Designing a minibinder against a mussel HEPN domain protein

The target is a DZIP3-like HEPN domain-containing protein from Mytilus galloprovincialis.

Target sequence: MTALLDRKPKDIPEIVRKITTEERDFLRIILLLHRVACPAVRLKFNTIFYPIDLKQTLNDNKNKLKYLKDQKRITSSHWDLLFPNNDETSSKDFGLKLMLILISNLKPTDVDQEEMQAIHSLESYLYTVARNNSGQVSKDNFEDYCKDICSAIILIGGDSYGKRFTNICCSLHIDVKIEEYLKTLCSE

Starting binder sequence: MSDFSDFDDFDDLSPEQKAEFVEIVKDKFREVTGSPPNSPRDLLFVAAALLEGPSFLEDFFDF

Backbone model:
């Protein structure tokens, strides 16, 4: 007799679990990089790559940028942002990773040593997050990551970015939204 | 295809727009990583991209 319902677990929608503290800390790091580090770096980027000169600067460095693309340091998607078909290059379309690569490879002497160390620290944290396969950050690592990222953001973009960093670290509603979105992603 | 150029909040989309946007984000994830989102970590990135927009994923992948 196979009249018992719910004996086929794969026919039941997966129960959306609450995210763990370690998963919340992972999410906070990626959001801090995107919401705070990216605008801070864009502010600095625009002082190094003046918007009116950006297109010319990229064209003058096109061979070096081609070399970076051949080494897979920048992607075809990055290339299309740098040299768009409509010839209207704008840094507001650049992501955090692309801006960091351009500063460190095209104009390394236009920032002081302490600022360049902050640039490299942010590059290192993007790599660390990308290689994180669990989606979890321990409490001790979270404290260290936040300290290092916050220090870099303030050094690159100024003290006002410290407030933006704190606001995201203390936001509790992000956890609820992410759990709701996970439900959406798991229901088919 | 819906125009998401003025997207401000996933929660304000209609159910049909939400479904379309989810597919855009999953397609972007596949584009930048080479695989569909599958692991718990992948789903966290996709959920964050529903909050931040699909270009969010480009900073963390493509190497």
């Amino acid at each position: 007799m196979t009249a018992l319902l719910d004996r086929k677990p794969k026919d039941i929608p997966e129960i959306v679990r609450k995210i763990t503290t370690e998963e919340r800390d992972f999410l906070r790091i990626i959001l801090l990089l995107h919401r705070v580090a990216c605008p801070a770096v864009r502010l600095k980027f625009n002082t190094i790559f003046y918007p009116i000169d950006l297109k010319q600067t990229l064209n003058d460095n096109k061979n070096k940028l081609k070399y970076l693309k051949d080494q897979k340091r920048i992607t075809s998607s990055h290339w299309d942002l740098l040299f768009p078909n409509n010839d209207e290059t704008s840094s507001k379309d650049f992501g955090l990773k692309l801006m960091l690569i351009l500063i460190s490879n095209l104009k390394p002497t236009d920032v002081d040593q302490e600022e360049m160390q902050a640039i490299h620290s942010l590059e290192s944290y993007l790599y660390t997050v990308a290689r994180n396969n669990s989606g979890q950050v321990s409490k001790d690592n979270f404290e260290d990551y936040c300290k290092d990222i916050c220090s870099a953001i303030i050094l690159i973009g100024g003290d006002s970015y410290g407030k933006r960093f704190t606001n995201i670290c203390c936001s509790l509603h992000i956890d609820v939204k992410i759990e709701e979105y996970l439900k959406t992603l798991c229901s088919e | 295809m819906s125009d998401f150029s003025d997207f401000d909040d996933f929660d304000d989309l209609s159910p049909e727009q939400k479904a379309e946007f989810v597919e855009i984000v999953k397609d972007k994830f596949r584009e930048v990583t080479g695989s569909p989102p599958n692991s718990p970590r992948d789903l966290l990135f996709v959920a964050a991209a529903l909050l931040e927009g699909p270009s969010f994923l480009e900073d963390f992948f493509d190497f």

None of these binders has been made or tested, so every structure and binding effect described here is a prediction.

Q: What happens with E to M at position 58, in the binder's third helix?

A: The swap is predicted to destabilize the complex sharply. Binder E58 only grazes target S77 and K97, and methionine finds no lasting contact. The binder shifts, and its E52 loses a hydrogen bond to target H34. A glutamate may suit this polar edge better than a greasy side chain, but such faint contacts do not explain the size of the effect. The starting sequence remains the working design.

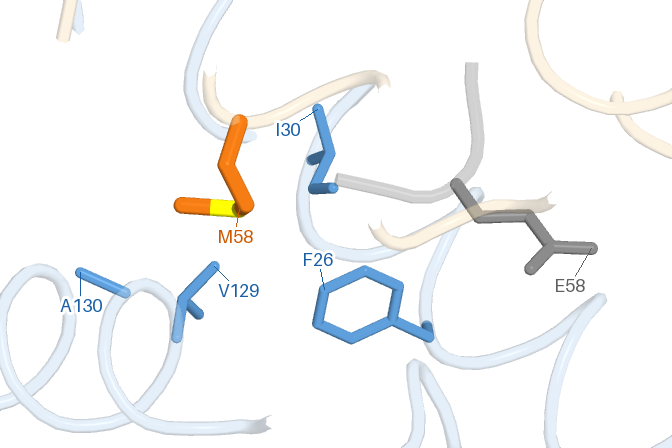
E to M at position 58 with target F26, I30, V129 and A130, the old binder overlaid on the new pose (old side chain gray, new one orange, target residues blue). Dashes in these pictures mark polar contacts in a single prediction; some don't hold up in repeat predictions, and the text doesn't count them.

Q: What about R to W at position 41, in the second helix?

A: This candidate is predicted to be far less stable in complex and is set aside. Binder R41 lies against target F26 and the N133 to G135 loop, hydrogen bonding to N133 and the backbones of A130 and N132. Tryptophan covers similar ground but keeps only the bond to N132, and binder E52 again lets go of target H34. The rigid ring may be too bulky to settle beside this loop.

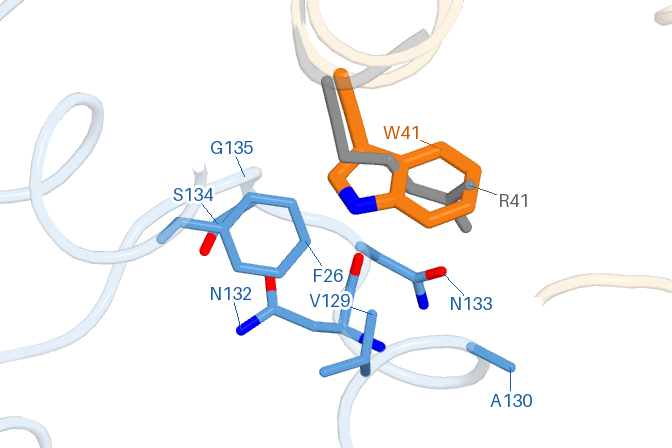
R to W at position 41 with target F26, V129, A130 and N132 to G135.

Q: How does the binder fare with R to Y at position 41, A to Y at position 47 and F to H at position 60?

A: Together they are predicted to destabilize the complex severely, and none is kept. The candidate cannot be placed reliably, so only the old contacts offer clues. Besides changing R41, it puts a large ring where the small binder A47 meets target I178 and L182. It also makes binder F60, which nestles among target I30, L33, L126 and V129, more polar. Any of these could be responsible.

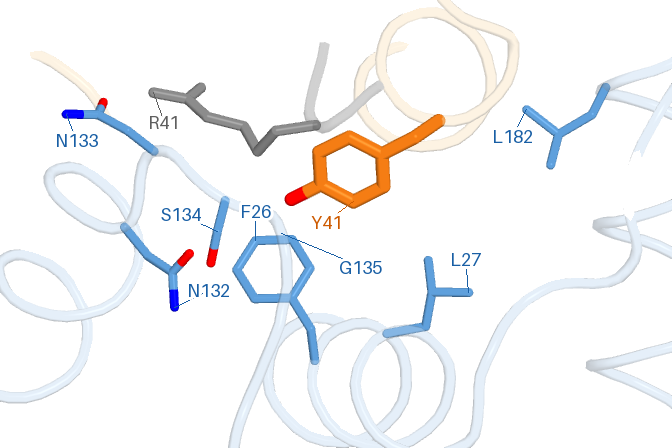
R to Y at position 41, overlaid on the earlier design's pose, with target F26, L27, N132 to G135 and L182.

Q: What comes of L to N at position 43, L to E at position 44 and F to Q at position 56?

A: The prediction is a less stable complex, so the working design stands. In the second helix, binder position 43 stays at the fringe of the interface. E44 keeps leucine's neighbors, target E23, L27 and G135, but now sets a negative charge beside that of E23. In the third helix, Q56 holds on to target H34 and loses I30. Charge repulsion and lost hydrophobic contact are both plausible causes.

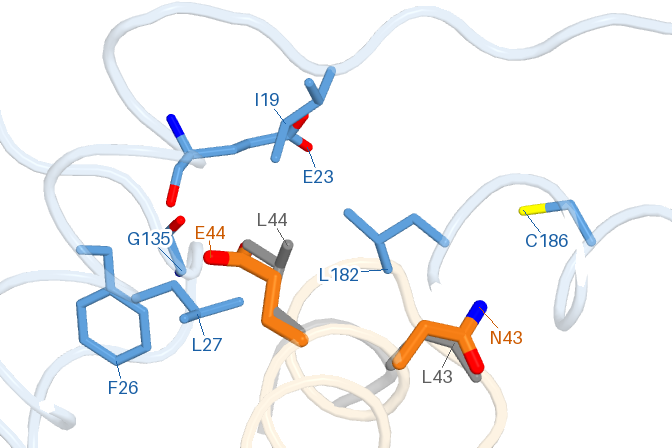
L to E at position 44 and L to N at position 43 with target I19, E23, F26, L27, G135, L182 and C186.

Q: What does D to P at position 62, in the binder's C-terminal tail, do?

A: It is predicted to stabilize the complex, and this candidate becomes the working design. Like the aspartate, binder P62 rests on target T75, and its backbone adds a hydrogen bond to K97. On either side, binder F61 gains contact with target A130 and binder F63 with target R131. Proline restricts the backbone, so it may hold the tail in a shape that fits this surface.

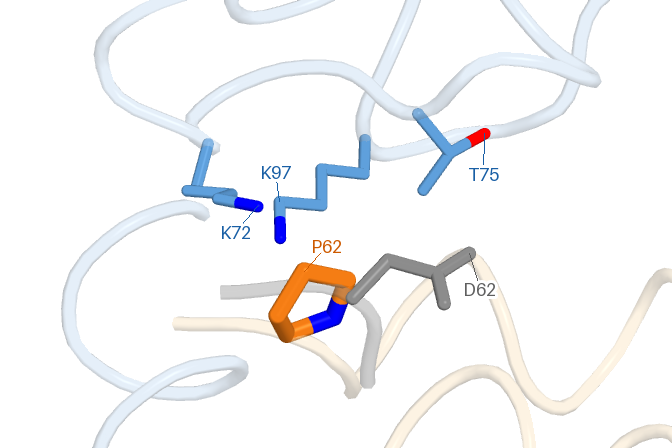
D to P at position 62 with target K72, T75 and K97.

Q: What follows from R to E at position 41, A to L at position 47 and L to P at position 51?

A: A large loss of stability is predicted, and the swaps are dropped. No dependable binding arrangement emerges. All three lie in the second helix, where they reverse a charge, enlarge the residue facing target I178 and L182, and replace a leucine touching target Y181 with a helix breaker. Their effects cannot be separated.

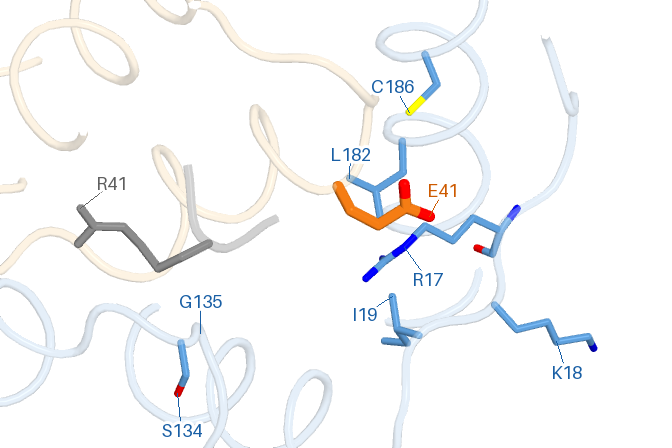
R to E at position 41, overlaid on the earlier design's pose, with target R17, K18, I19, S134, G135, L182 and C186.

Q: And A to P at position 47 alone?

A: Proline here is predicted to destabilize the complex greatly, so alanine stays. Binder P47 still meets target I178 and L182, and even reaches L185. Elsewhere, though, binder D9 loses its salt bridge to target K177, and binder R41 its bond to the backbone of target N132. Proline cannot donate the backbone hydrogen bond a helix needs, and the resulting strain probably outweighs the added contact.

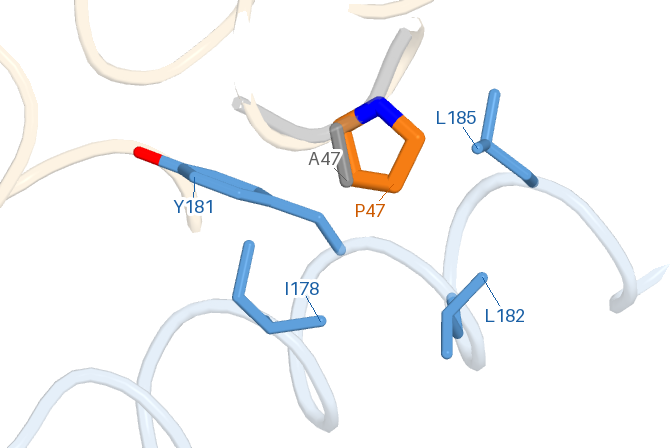
A to P at position 47 with target I178, Y181, L182 and L185.

Q: What is the effect of E to D at position 58, D to E at position 59 and F to Q at position 61?

A: The trio is predicted to destabilize the complex and is not adopted. In the working design, binder E58 hydrogen bonds to target S77, a bond the shorter aspartate lacks. E59 preserves the bonds to the backbones of target L96 and K97. In the tail, Q61 merely brushes target A130, where phenylalanine rested, and binder P62 comes away from target T75 and K97. A looser tail may account for the loss.

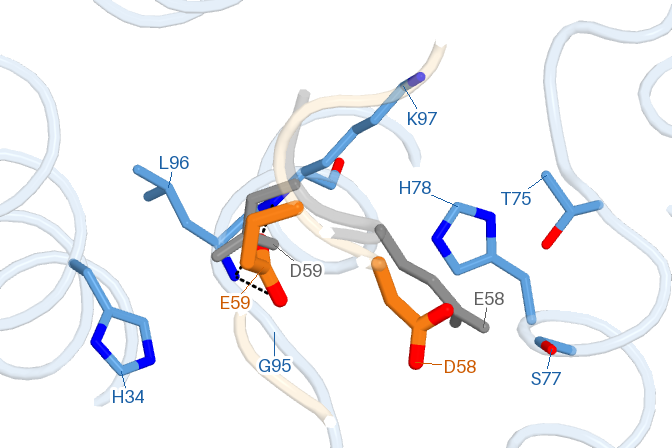
D to E at position 59 and E to D at position 58 with target H34, T75, S77, H78 and G95 to K97.

Q: How about A to L at position 48, E to D at position 58 and F to N at position 63?

A: Predicted stability is essentially unchanged, and the working design stays. In the second helix, binder L48 reaches a hydrophobic patch of target L27, I30, L31 and I178 that alanine hardly meets. D58 trades target S77 for H78. At the tip of the tail, N63 keeps target Y127 and A130 but gives up R131. Gains and losses may cancel, or each may simply be small.

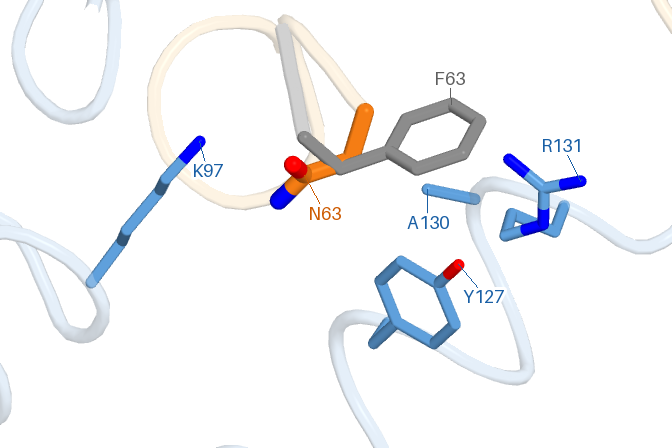
F to N at position 63 with target K97, Y127, A130 and R131.

Q: Where do L to V at position 43, L to F at position 50 and D to P at position 59 lead?

A: They are predicted to leave the complex much less stable, and all are discarded. Binder V43 remains peripheral, and F50 touches target Y181 and L185 as leucine does. The clearest local change is in the third helix, where P59 cannot make aspartate's hydrogen bonds to the backbones of target L96 and K97. Binder D9 and D11 also lose their salt bridges to target K177. The proline is a likely suspect, though it is not tested alone.

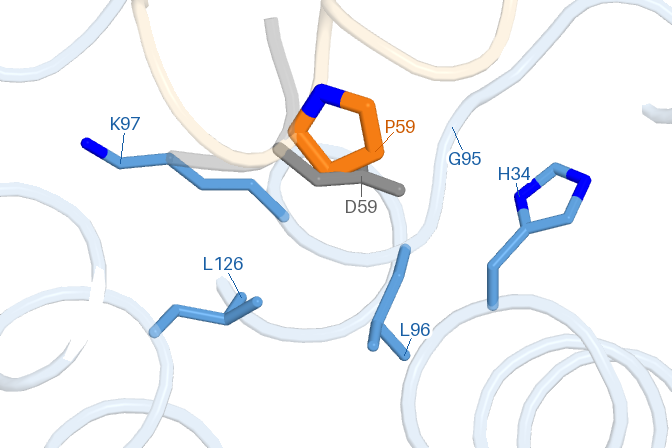
D to P at position 59 with target H34, G95, L96, K97 and L126.

Q: What does D to E at position 9, in the N-terminal loop, change?

A: The complex is predicted to be about as stable as before, and the swap is not kept. Either acid forms a salt bridge with target K177, perhaps because a flexible loop and a long lysine can absorb the difference in length.

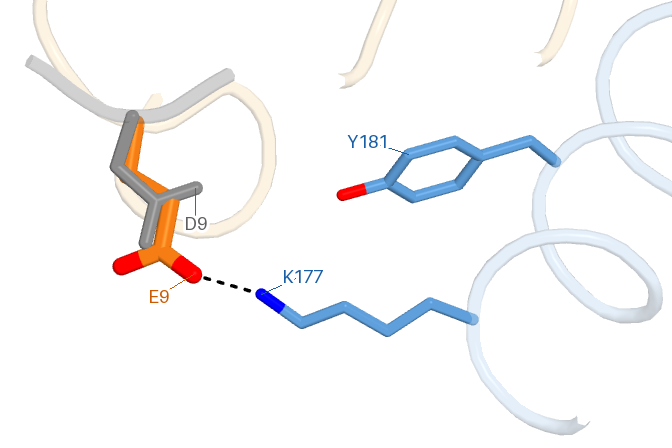
D to E at position 9 with target K177 and Y181.

Q: What if D to E at position 9 comes with L to V at position 44 and F to V at position 61?

A: This combination is predicted to destabilize the complex heavily and goes no further. Binder L44 spans target E23, F26, L27, G135 and L182, whereas the shorter valine only skims F26 and L27. Binder V61 and E9 make no persistent contact with the target. Since E9 alone is neutral, the valines look the likelier cause, with each leaving hydrophobic surface uncovered.

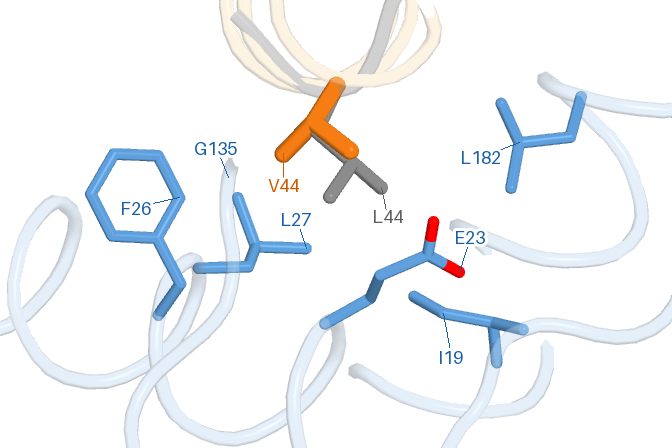
L to V at position 44 with target I19, E23, F26, L27, G135 and L182.

Q: What results from P to R at position 40, F to L at position 56 and F to N at position 61?

A: The set is predicted to stabilize the complex, and all three swaps join P62 in the working design. Near the start of the second helix, binder P40 scarcely reaches the target, but arginine forms a salt bridge with target E23 and a hydrogen bond to the backbone of K18. L56 preserves the contacts with target I30 and H34. N61 leaves target A130 to lie against T75 and K97, hydrogen bonding to K97 and the backbone of K72. The new polar links plausibly help, but no single swap can take the credit.

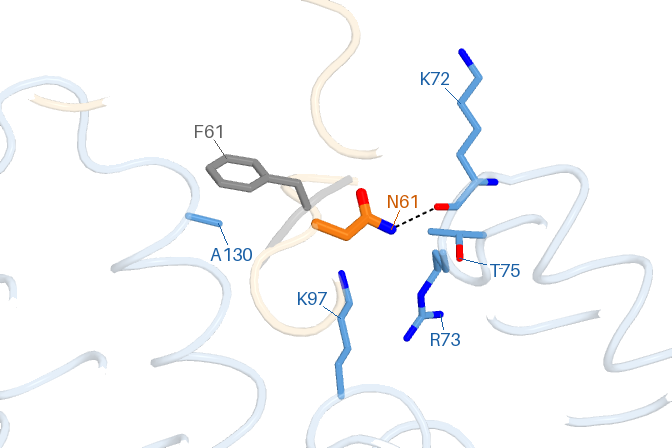
F to N at position 61 with target K72, R73, T75, K97 and A130.

Q: What happens with F to K at position 60, in the third helix?

A: Lysine is predicted to destabilize the complex substantially, so phenylalanine stays. Binder F60 fills a hydrophobic pocket lined by target I30, L33, L126, V129 and A130. K60 retains only A130, hydrogen bonding to its backbone. That bond is probably poor compensation for vacating the pocket.

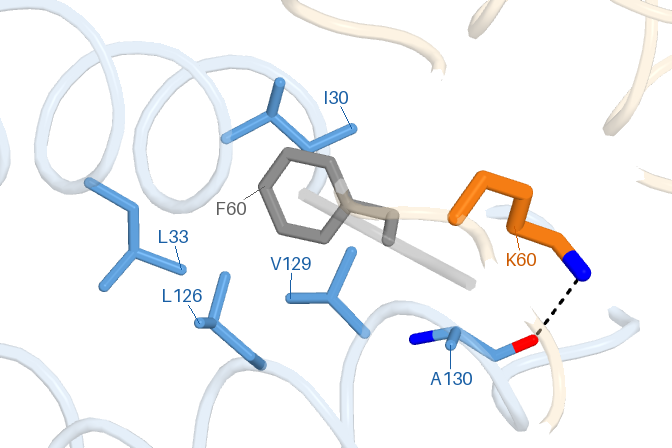
F to K at position 60 with target I30, L33, L126, V129 and A130.

Q: What about R to A at position 41?

A: No real change in stability is predicted, and the working design keeps arginine. Binder A41 still touches target N133 and S134 but has no hydrogen bonds to the backbones of A130 and N132. Those bonds therefore seem dispensable here, which suggests that tryptophan's trouble in the starting design lay in its bulk.

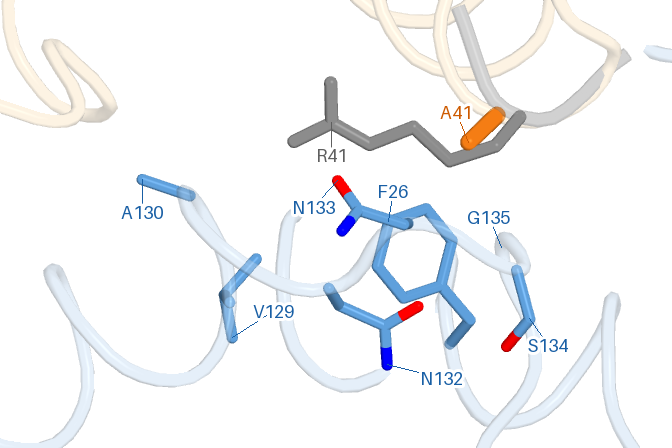
R to A at position 41 with target F26, V129, A130 and N132 to G135.

The best design overall carries P to R at position 40, F to L at position 56, F to N at position 61 and D to P at position 62, and is predicted to form a more stable complex than the starting binder.

Final sequence: MSDFSDFDDFDDLSPEQKAEFVEIVKDKFREVTGSPPNSRRDLLFVAAALLEGPSLLEDFNPF

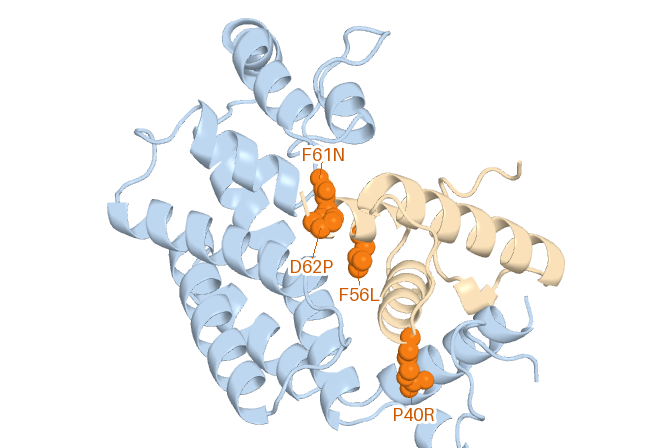
The final complex, with the target pale blue, the binder pale orange and side chains that differ from the start as orange spheres.

The predictions favor a hydrophobic center. Binder F60 has the clearest support, as a large nonpolar residue in the pocket around target I30, L33, L126 and V129. Binder L44 and F45 cover the neighboring surface at target F26, and position 56 meets target I30 and H34 with either leucine or phenylalanine. Binder V46, A47 and L50 line the target helix bearing I178, Y181 and L185, with alanine preferred over proline at 47.

Around that center, the favored design matches polar partners: binder R40 with target E23, binder E52 with target H34 and R35, binder D11 with target K177, and binder D59 with the backbone of target L96 and K97. The tail does well with proline at 62 and, as part of a group of swaps, asparagine at 61. Position 41 accepts arginine or alanine, and position 9 either acid.

The single swaps argue against lysine at 60, tryptophan at 41, methionine at 58 and proline within the second helix at 47. With less certainty, the combined swaps also disfavor an acidic or shorter residue at 44, a bulky one at 47, and proline at 51 or 59.